A nanobody against a Bacteroidales acyl carrier protein

A leucine on a helix of this Bacteroidales acyl carrier protein stands out in the starting model, with the nanobody's aromatic side chains gathered around it. The site extends from there across more hydrophobic surface to acidic residues and a neighbouring loop. Every structure and outcome here comes from computational prediction, and none is a laboratory measurement.

Target sequence: IFTMEINEFIEKFAEVVEVEDASALNADTKFRDLDEWSSLAGLSVITMFDEDFNVELTVAEFRQAVTVGDLYNMLEK

Starting nanobody: EVQLVESGGGQVETGGSLRLSCQASGSYSSISFVAWFRQRPGKEREFVATILMRSGSITYGSSVKGRFTISRDNAKSTVYLQMNSLKPEDTAVYYCYALYSGGRSWGQGTQVTVSS

The two are predicted to dock like this:
Amino acid sequence: IFTMEINEFIEKFAEVVEVEDASALNADTKFRDLDEWSSLAGLSVITMFDEDFNVELTVAEFRQAVTVGDLYNMLEK
Amino acid sequence: EVQLVESGGGQVETGGSLRLSCQASGSYSSISFVAWFRQRPGKEREFVATILMRSGSITYGSSVKGRFTISRDNAKSTVYLQMNSLKPEDTAVYYCYALYSGGRSWGQGTQVTVSS
């Protein structure tokens, strides 16, 4: 059973995207607006879902997410 | 660790085709995804195509979709980028990138020049 607290997810997300100040992130953060955001960050997030959580996000599903909280909710898809 | 070597670049006329190769050495089976990027003159590196190694899922950048095809040959530890219908705007240094367990690597780059 994969049950993860949202704060733990945010820390993992910040590590994968290489965010300098993870304490500034929360569920409402629009991740594409982060200075660190790039196409590499997006690929790394999709890979994290697949390899760390065994959740296959399609490009279409990933495109639907706007906030870090949206991504967190996709762990239960 | 994984080391990447690109090959297959060169000069070609508009409308032509080239196939780039990205050969991995080391722990090929640990690679999560391989992606192609390019850096056009005076521009930042931009995404071209990727393949997720576990699922086989493929994504293309909008400027190359329908013209470029990414593929792989696991027996040769190689990822390919078939580039068709080339345009002068495709002139760039093309890089492959791999994310793998324990690290990430860029190749050295291979120049593609498309003449008018």

Numbering is sequential along each chain and follows no antibody scheme. That leucine is the target's Leu40, met by the nanobody's Phe33, Phe37, Tyr97 and Trp106. Each mutant is built on and compared with the baseline, the best design so far, and all replacements are in the nanobody.

S32N with S55A is predicted to diminish binding sharply. Ser32 in CDR1 hydrogen-bonds to the target's Glu51, while Ser55 in CDR2 only grazes its Glu56. Asparagine lengthens one side chain and alanine strips the hydroxyl from the other, but the mutant has no reliable pose to show which matters. The starting design stays the baseline.

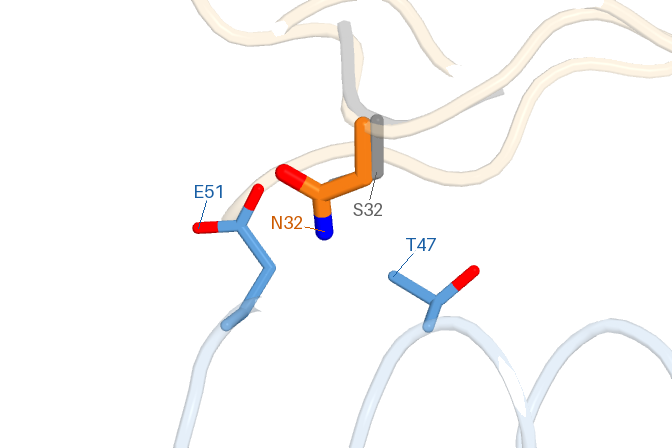
S32N near the target's Thr47 and Glu51, with the old side chain gray, the new one orange and target residues blue. Here and below, any dashes link polar atoms that lie close in one sampled model; the text counts only contacts that most of the models share.

A35L with L52V is predicted to be strongly deleterious. Ala35 in CDR1 lies just within reach of the target's Leu43, and Leu52 in CDR2 brushes its Ile46. Leucine may crowd the first position, or valine may fall short at the second. The placement becomes too uncertain to tell, and both are dropped.

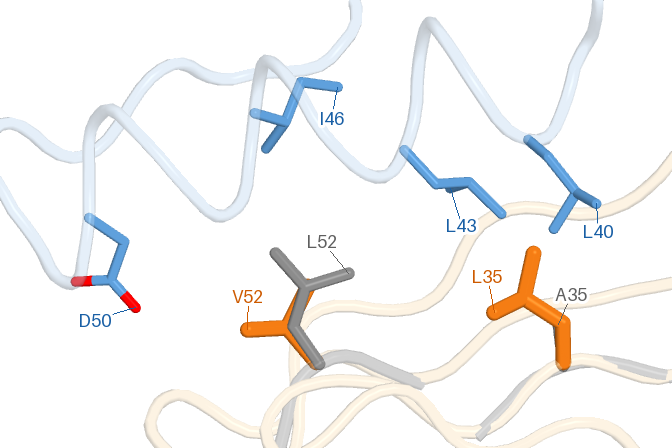
L52V and A35L, laid onto the baseline pose, with the target's Leu40, Leu43, Ile46 and Asp50.

S32A with T59V is predicted to be harmful. Alanine cannot keep Ser32's hydrogen bond to the target's Glu51. In CDR2, Thr59 rests against the target's Val59, and valine makes it more hydrophobic without extending its reach. No dependable pose emerges, and the baseline stands.

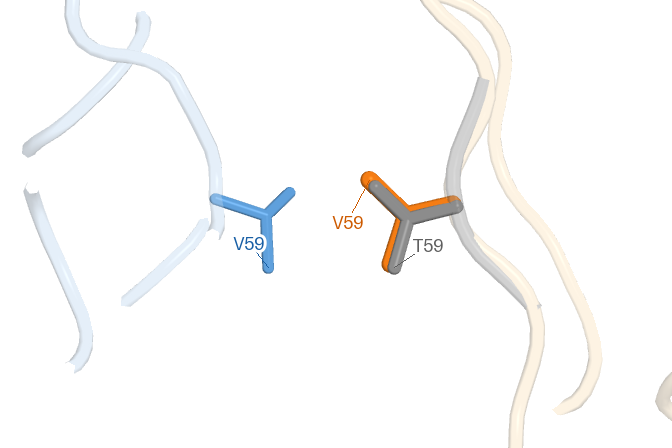
T59V, laid onto the baseline pose, beside the target's Val59.

The prediction for T50H with L99M is that binding diminishes. Thr50 in CDR2 sits against the target's Leu43, and Leu99 in CDR3 skims its Ser44 and Thr47. A bulky, polar histidine might fit poorly against leucine, but the uncertain model cannot separate that from the methionine's effect. Neither is kept.

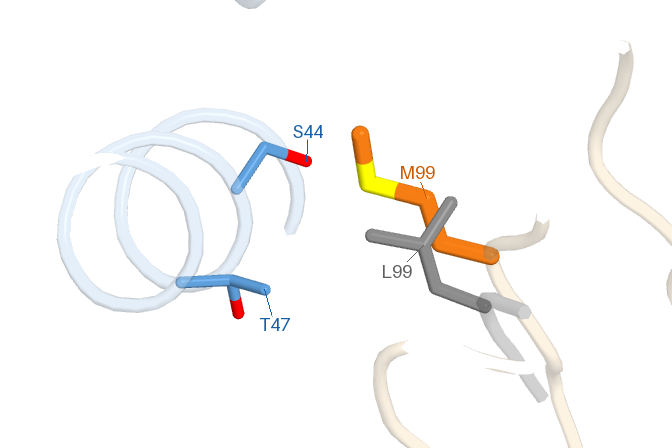
L99M beside the target's Ser44 and Thr47.

S55D with R104H is predicted to be very harmful. Arg104 in CDR3 forms a salt bridge with the target's Glu18, which a shorter, mostly uncharged histidine is unlikely to preserve. Aspartate at 55 also puts negative charge near the target's Glu56. Either could disfavor this acidic surface, though there is no trustworthy pose to check. The pair is discarded.

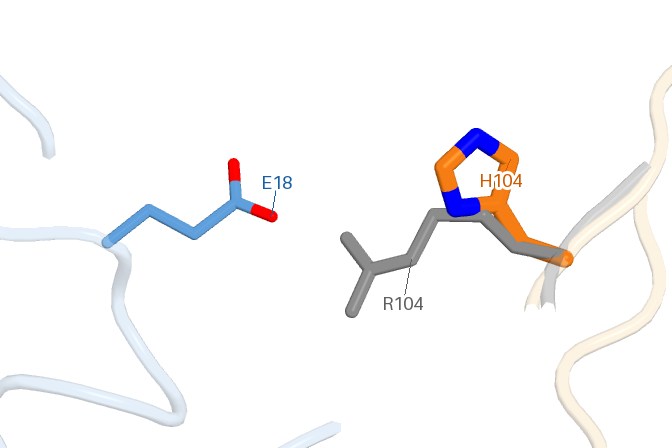
R104H, laid onto the baseline pose, with the target's Glu18.

For S32R with A35R, the predicted effect is severely deleterious. Two small CDR1 residues, one bonded to the target's Glu51 and one close to its Leu43, become long and charged. Arginine at 35 may be hard to accommodate beside a hydrophobic residue, although the mutant's placement is unresolved. The starting design remains the baseline.

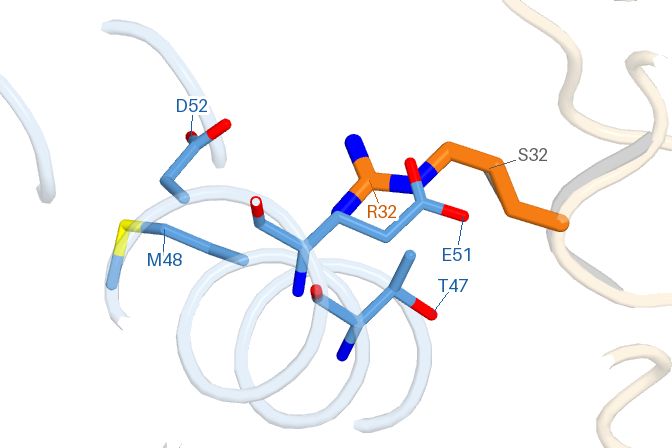
S32R, laid onto the baseline pose, among the target's Thr47, Met48, Glu51 and Asp52.

T59M with R104K is predicted to boost binding. Met59 keeps threonine's contact with the target's Val59 and also reaches its Ile46, while Lys104 preserves the salt bridge to its Glu18. Elsewhere, the nanobody's Phe33, Phe37 and Leu52 pick up the target's Thr47, Leu43 and Asp50, respectively, and framework Phe47 leaves the target's Ser39. Longer hydrophobic reach at 59 is a plausible cause, though neither replacement is tested alone. This becomes the baseline.

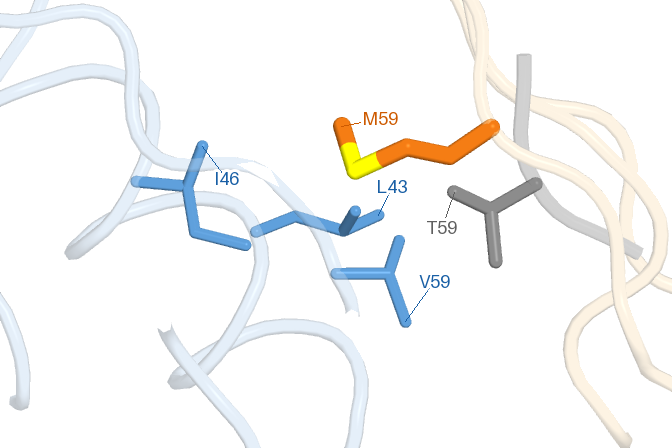
T59M with the target's Leu43, Ile46 and Val59.

S32K with M59W is predicted to be beneficial. Trp59 retains the target's Ile46 and Val59 and adds its Thr58 and Phe62, suggesting that a broad ring covers this patch better than methionine. Lys32 lies against the target's Glu51 without serine's hydrogen bond, so that bond appears dispensable. In the framework, Phe37 gains the target's Ser39 and Trp106 loses its hold on the target's Leu40. Both replacements are carried forward.

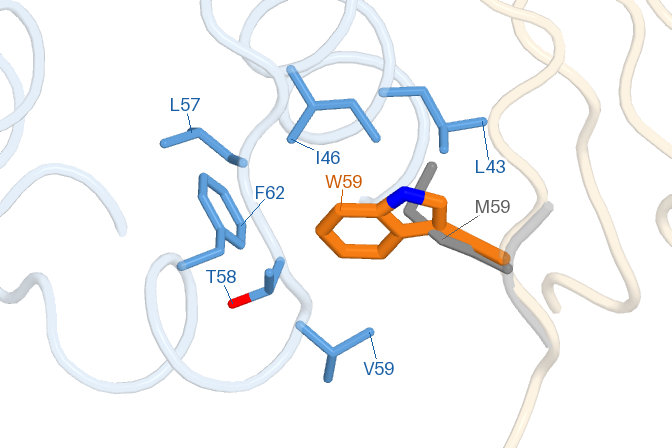
M59W among the target's Leu43, Ile46, Leu57, Thr58, Val59 and Phe62.

F33A with S101R is predicted to be helpful. Phe33 in CDR1 touches the target's Leu43 and Thr47, and alanine keeps only Thr47. In CDR3, Ser101 has no lasting contact, whereas Arg101 forms a salt bridge with the target's Glu51. The nanobody's Tyr97 now meets the target's Leu43, and Leu99 settles against its Ser44 and Thr47, while Phe37, Phe47 and Arg54 each shed a contact. The new charge pair may help, as may room made for CDR3 by removing the ring. This mutant is the new baseline.

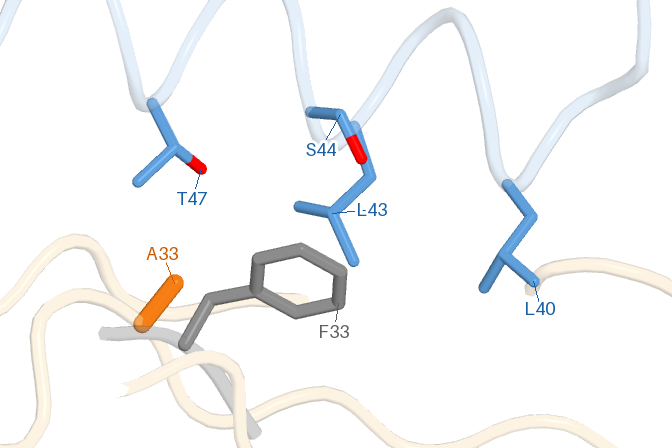
F33A with the target's Leu40, Leu43, Ser44 and Thr47.

S55Y with Y97M is predicted to diminish binding greatly. In the current baseline, Ser55 hydrogen-bonds to the target's Asp50 through both backbone and side chain. Tyr55 lies against the target's Asp50 and Glu56 but makes neither bond. In CDR3, Met97 hardly reaches the target's Leu40 and Leu43, which the tyrosine ring covered. Both losses probably count, and a new salt bridge from Lys32 to the target's Asp52 does not rescue the mutant. It is set aside.

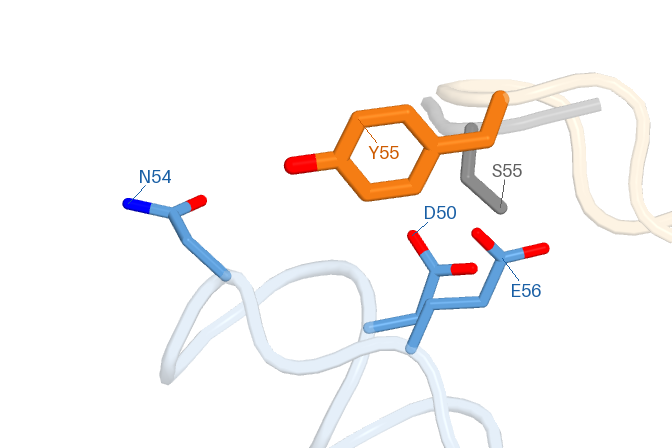
S55Y with the target's Asp50, Asn54 and Glu56.

S55Y with L99N is predicted to be highly deleterious. Tyr55 gives up serine's bonds to the target's Asp50, though it finds one to the backbone of the target's Asn54. The nanobody's Arg54 loses its salt bridge to that aspartate, and polar Asn99 only skims the target's Ser44 and Thr47, where leucine fitted closely. Tyrosine is common to this mutant and the previous one, which casts suspicion on it without isolating it. The baseline is unchanged.

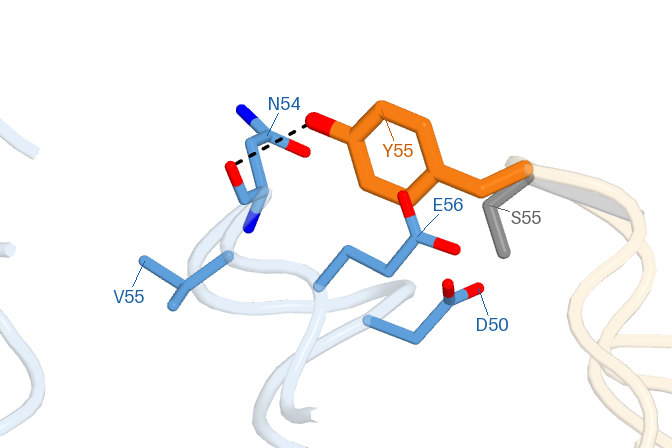
S55Y with the target's Asp50, Asn54, Val55 and Glu56.

R54S with S55E is predicted to do great harm to binding. Arg54 in CDR2 pairs with the target's Asp50 and hydrogen-bonds to that residue's backbone and to the target's Asn54. Serine lacks its reach and charge, while glutamate at 55 brings an acid toward the same aspartate. Lost bonds and repulsion are reasonable guesses, but the model offers no firm pose. Neither replacement stays.

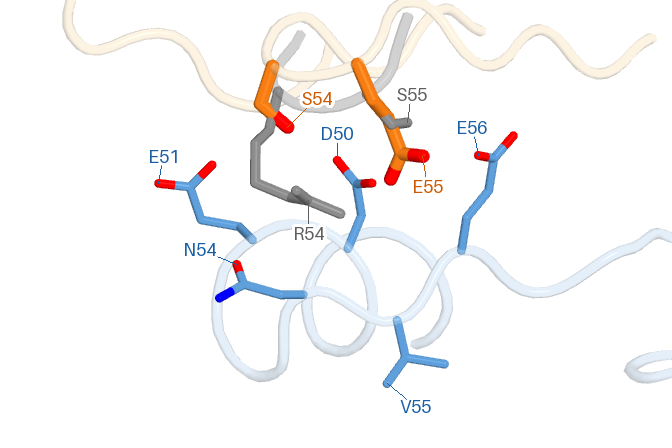
R54S and S55E, laid onto the baseline pose, with the target's Asp50, Glu51, Asn54, Val55 and Glu56.

A large drop in binding is predicted for W59V with Y97L. In this baseline Trp59 spans the target's Ile46, Leu57, Thr58, Val59 and Phe62, while valine keeps just a glancing contact with the target's Val59. Leu97 likewise falls short of the target's Leu40 and Leu43. Hydrophobicity seems insufficient without the size and shape of the rings, so both aromatics are retained.

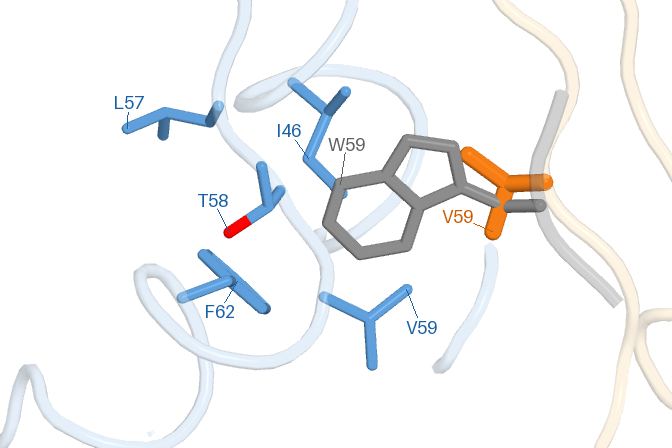
W59V with the target's Ile46, Leu57, Thr58, Val59 and Phe62.

A33R with S55Y is predicted to be extremely harmful. Ala33 sits against the target's Thr47, where a long, charged arginine may be unwelcome, and tyrosine removes the serine that bonds to the target's Asp50. With no credible pose, and tyrosine already suspect, little can be concluded about arginine itself. Both are left behind.

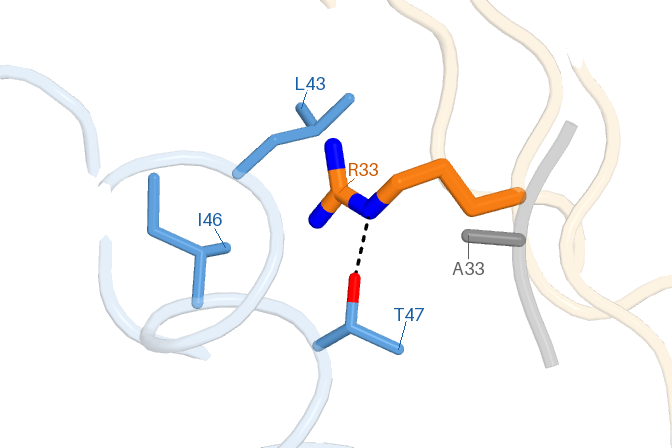
A33R with the target's Leu43, Ile46 and Thr47.

L52R with R54Y is predicted to diminish binding substantially. Arg52 touches the target's Ile46, Thr47 and Asp50, as leucine does, but brings charge to a partly hydrophobic spot and forms no salt bridge. Tyr54 stays against the target's Asp50 and Asn54 without arginine's salt bridge or hydrogen bonds. Trp59 gains a bond to the backbone of the target's Leu57, apparently too little to compensate. The baseline holds.

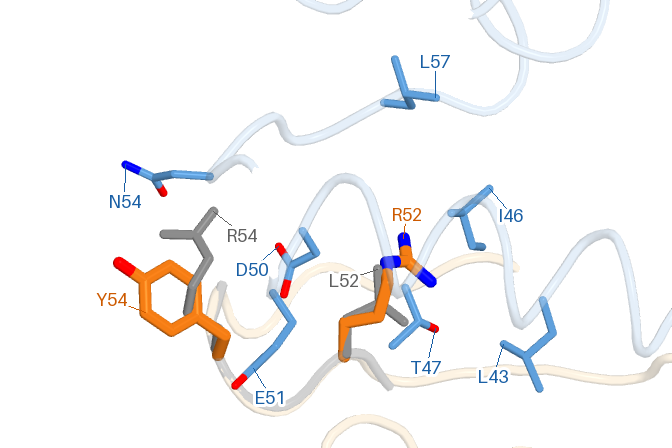
R54Y and L52R with the target's Leu43, Ile46, Thr47, Asp50, Glu51, Asn54 and Leu57.

L52G with S55I is predicted to be strongly deleterious. Glycine abandons Leu52's packing against the target's Ile46 and Thr47 and scarcely meets its Asp50. Ile55 keeps the backbone hydrogen bond to that aspartate and spreads along the target's Asn54, Val55 and Glu56, but has no hydroxyl to offer. The nanobody's Arg54 also loses its salt bridge. Extra contact along the loop seems a poor trade for these losses, and the pair is dropped.

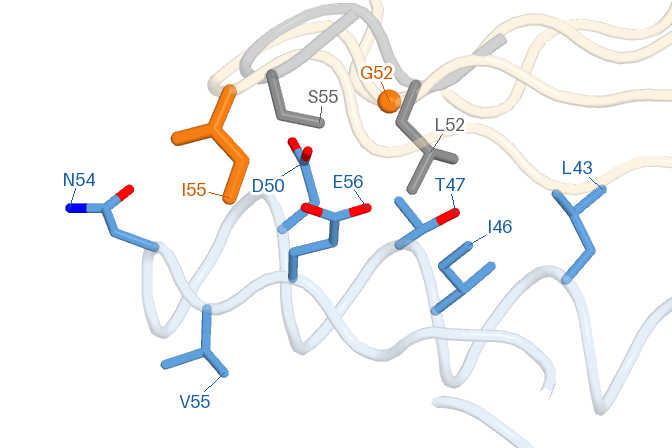
S55I and L52G with the target's Leu43, Ile46, Thr47, Asp50, Asn54, Val55 and Glu56.

R54K with I58T is predicted to be roughly neutral. Lys54 lacks arginine's salt bridge to the target's Asp50, but bonds to that residue through its own backbone, keeps the bond to the target's Asn54 and adds one to the backbone of its Glu51. Neither isoleucine nor threonine at CDR2 position 58 makes a lasting target contact. The salt bridge thus looks replaceable when a long, basic side chain maintains hydrogen bonds. With no clear gain, the baseline is kept.

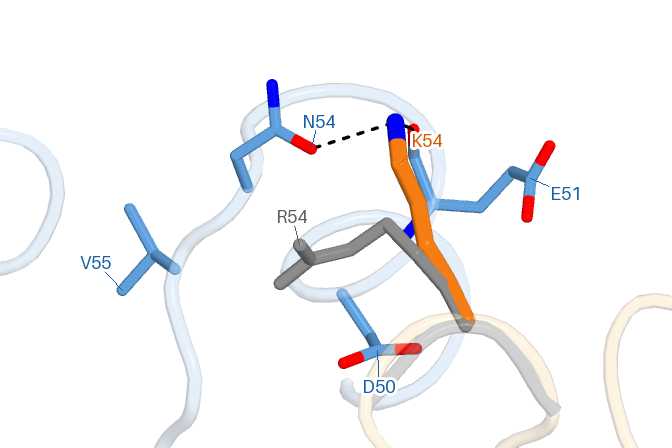
R54K with the target's Asp50, Glu51, Asn54 and Val55.

The best design overall carries S32K, F33A, T59W, S101R and R104K. It is predicted to bind far better than the starting nanobody, and its interface is modelled with confidence.

Final nanobody: EVQLVESGGGQVETGGSLRLSCQASGSYSSIKAVAWFRQRPGKEREFVATILMRSGSIWYGSSVKGRFTISRDNAKSTVYLQMNSLKPEDTAVYYCYALYRGGKSWGQGTQVTVSS

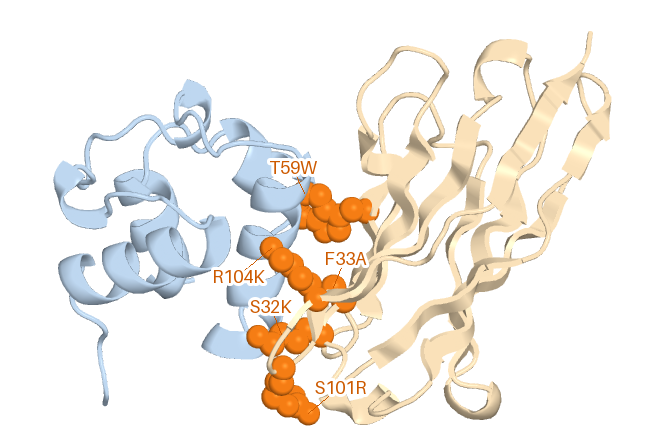
The whole final complex, with the target pale blue, the nanobody pale orange and side chains that differ from the start as orange spheres.

The predictions favor broad aromatic cover for the target's hydrophobic surfaces. The nanobody's Trp59 serves the patch from Ile46 to Phe62, and its Tyr97, supported by Phe37, Thr50 and Trp106, serves the target's Leu40 and Leu43. Between these, the favored design uses leucines at 52 and 99 and a small alanine at 33 around the target's Thr47.

For the acidic residues, the predictions favor positive charge and well-placed hydrogen bond donors. That means arginine or lysine at nanobody position 54 and serine at 55 for the target's Asp50, Arg101 with Lys32 nearby for its Glu51, and lysine or arginine at 104 for its Glu18. They discourage smaller aliphatic residues at 59 and 97, acidic or bulky residues at 55, enlarging Ala35, and shrinking or charging Leu52. Every replacement is tested with a partner, so these preferences remain inferences from pairs.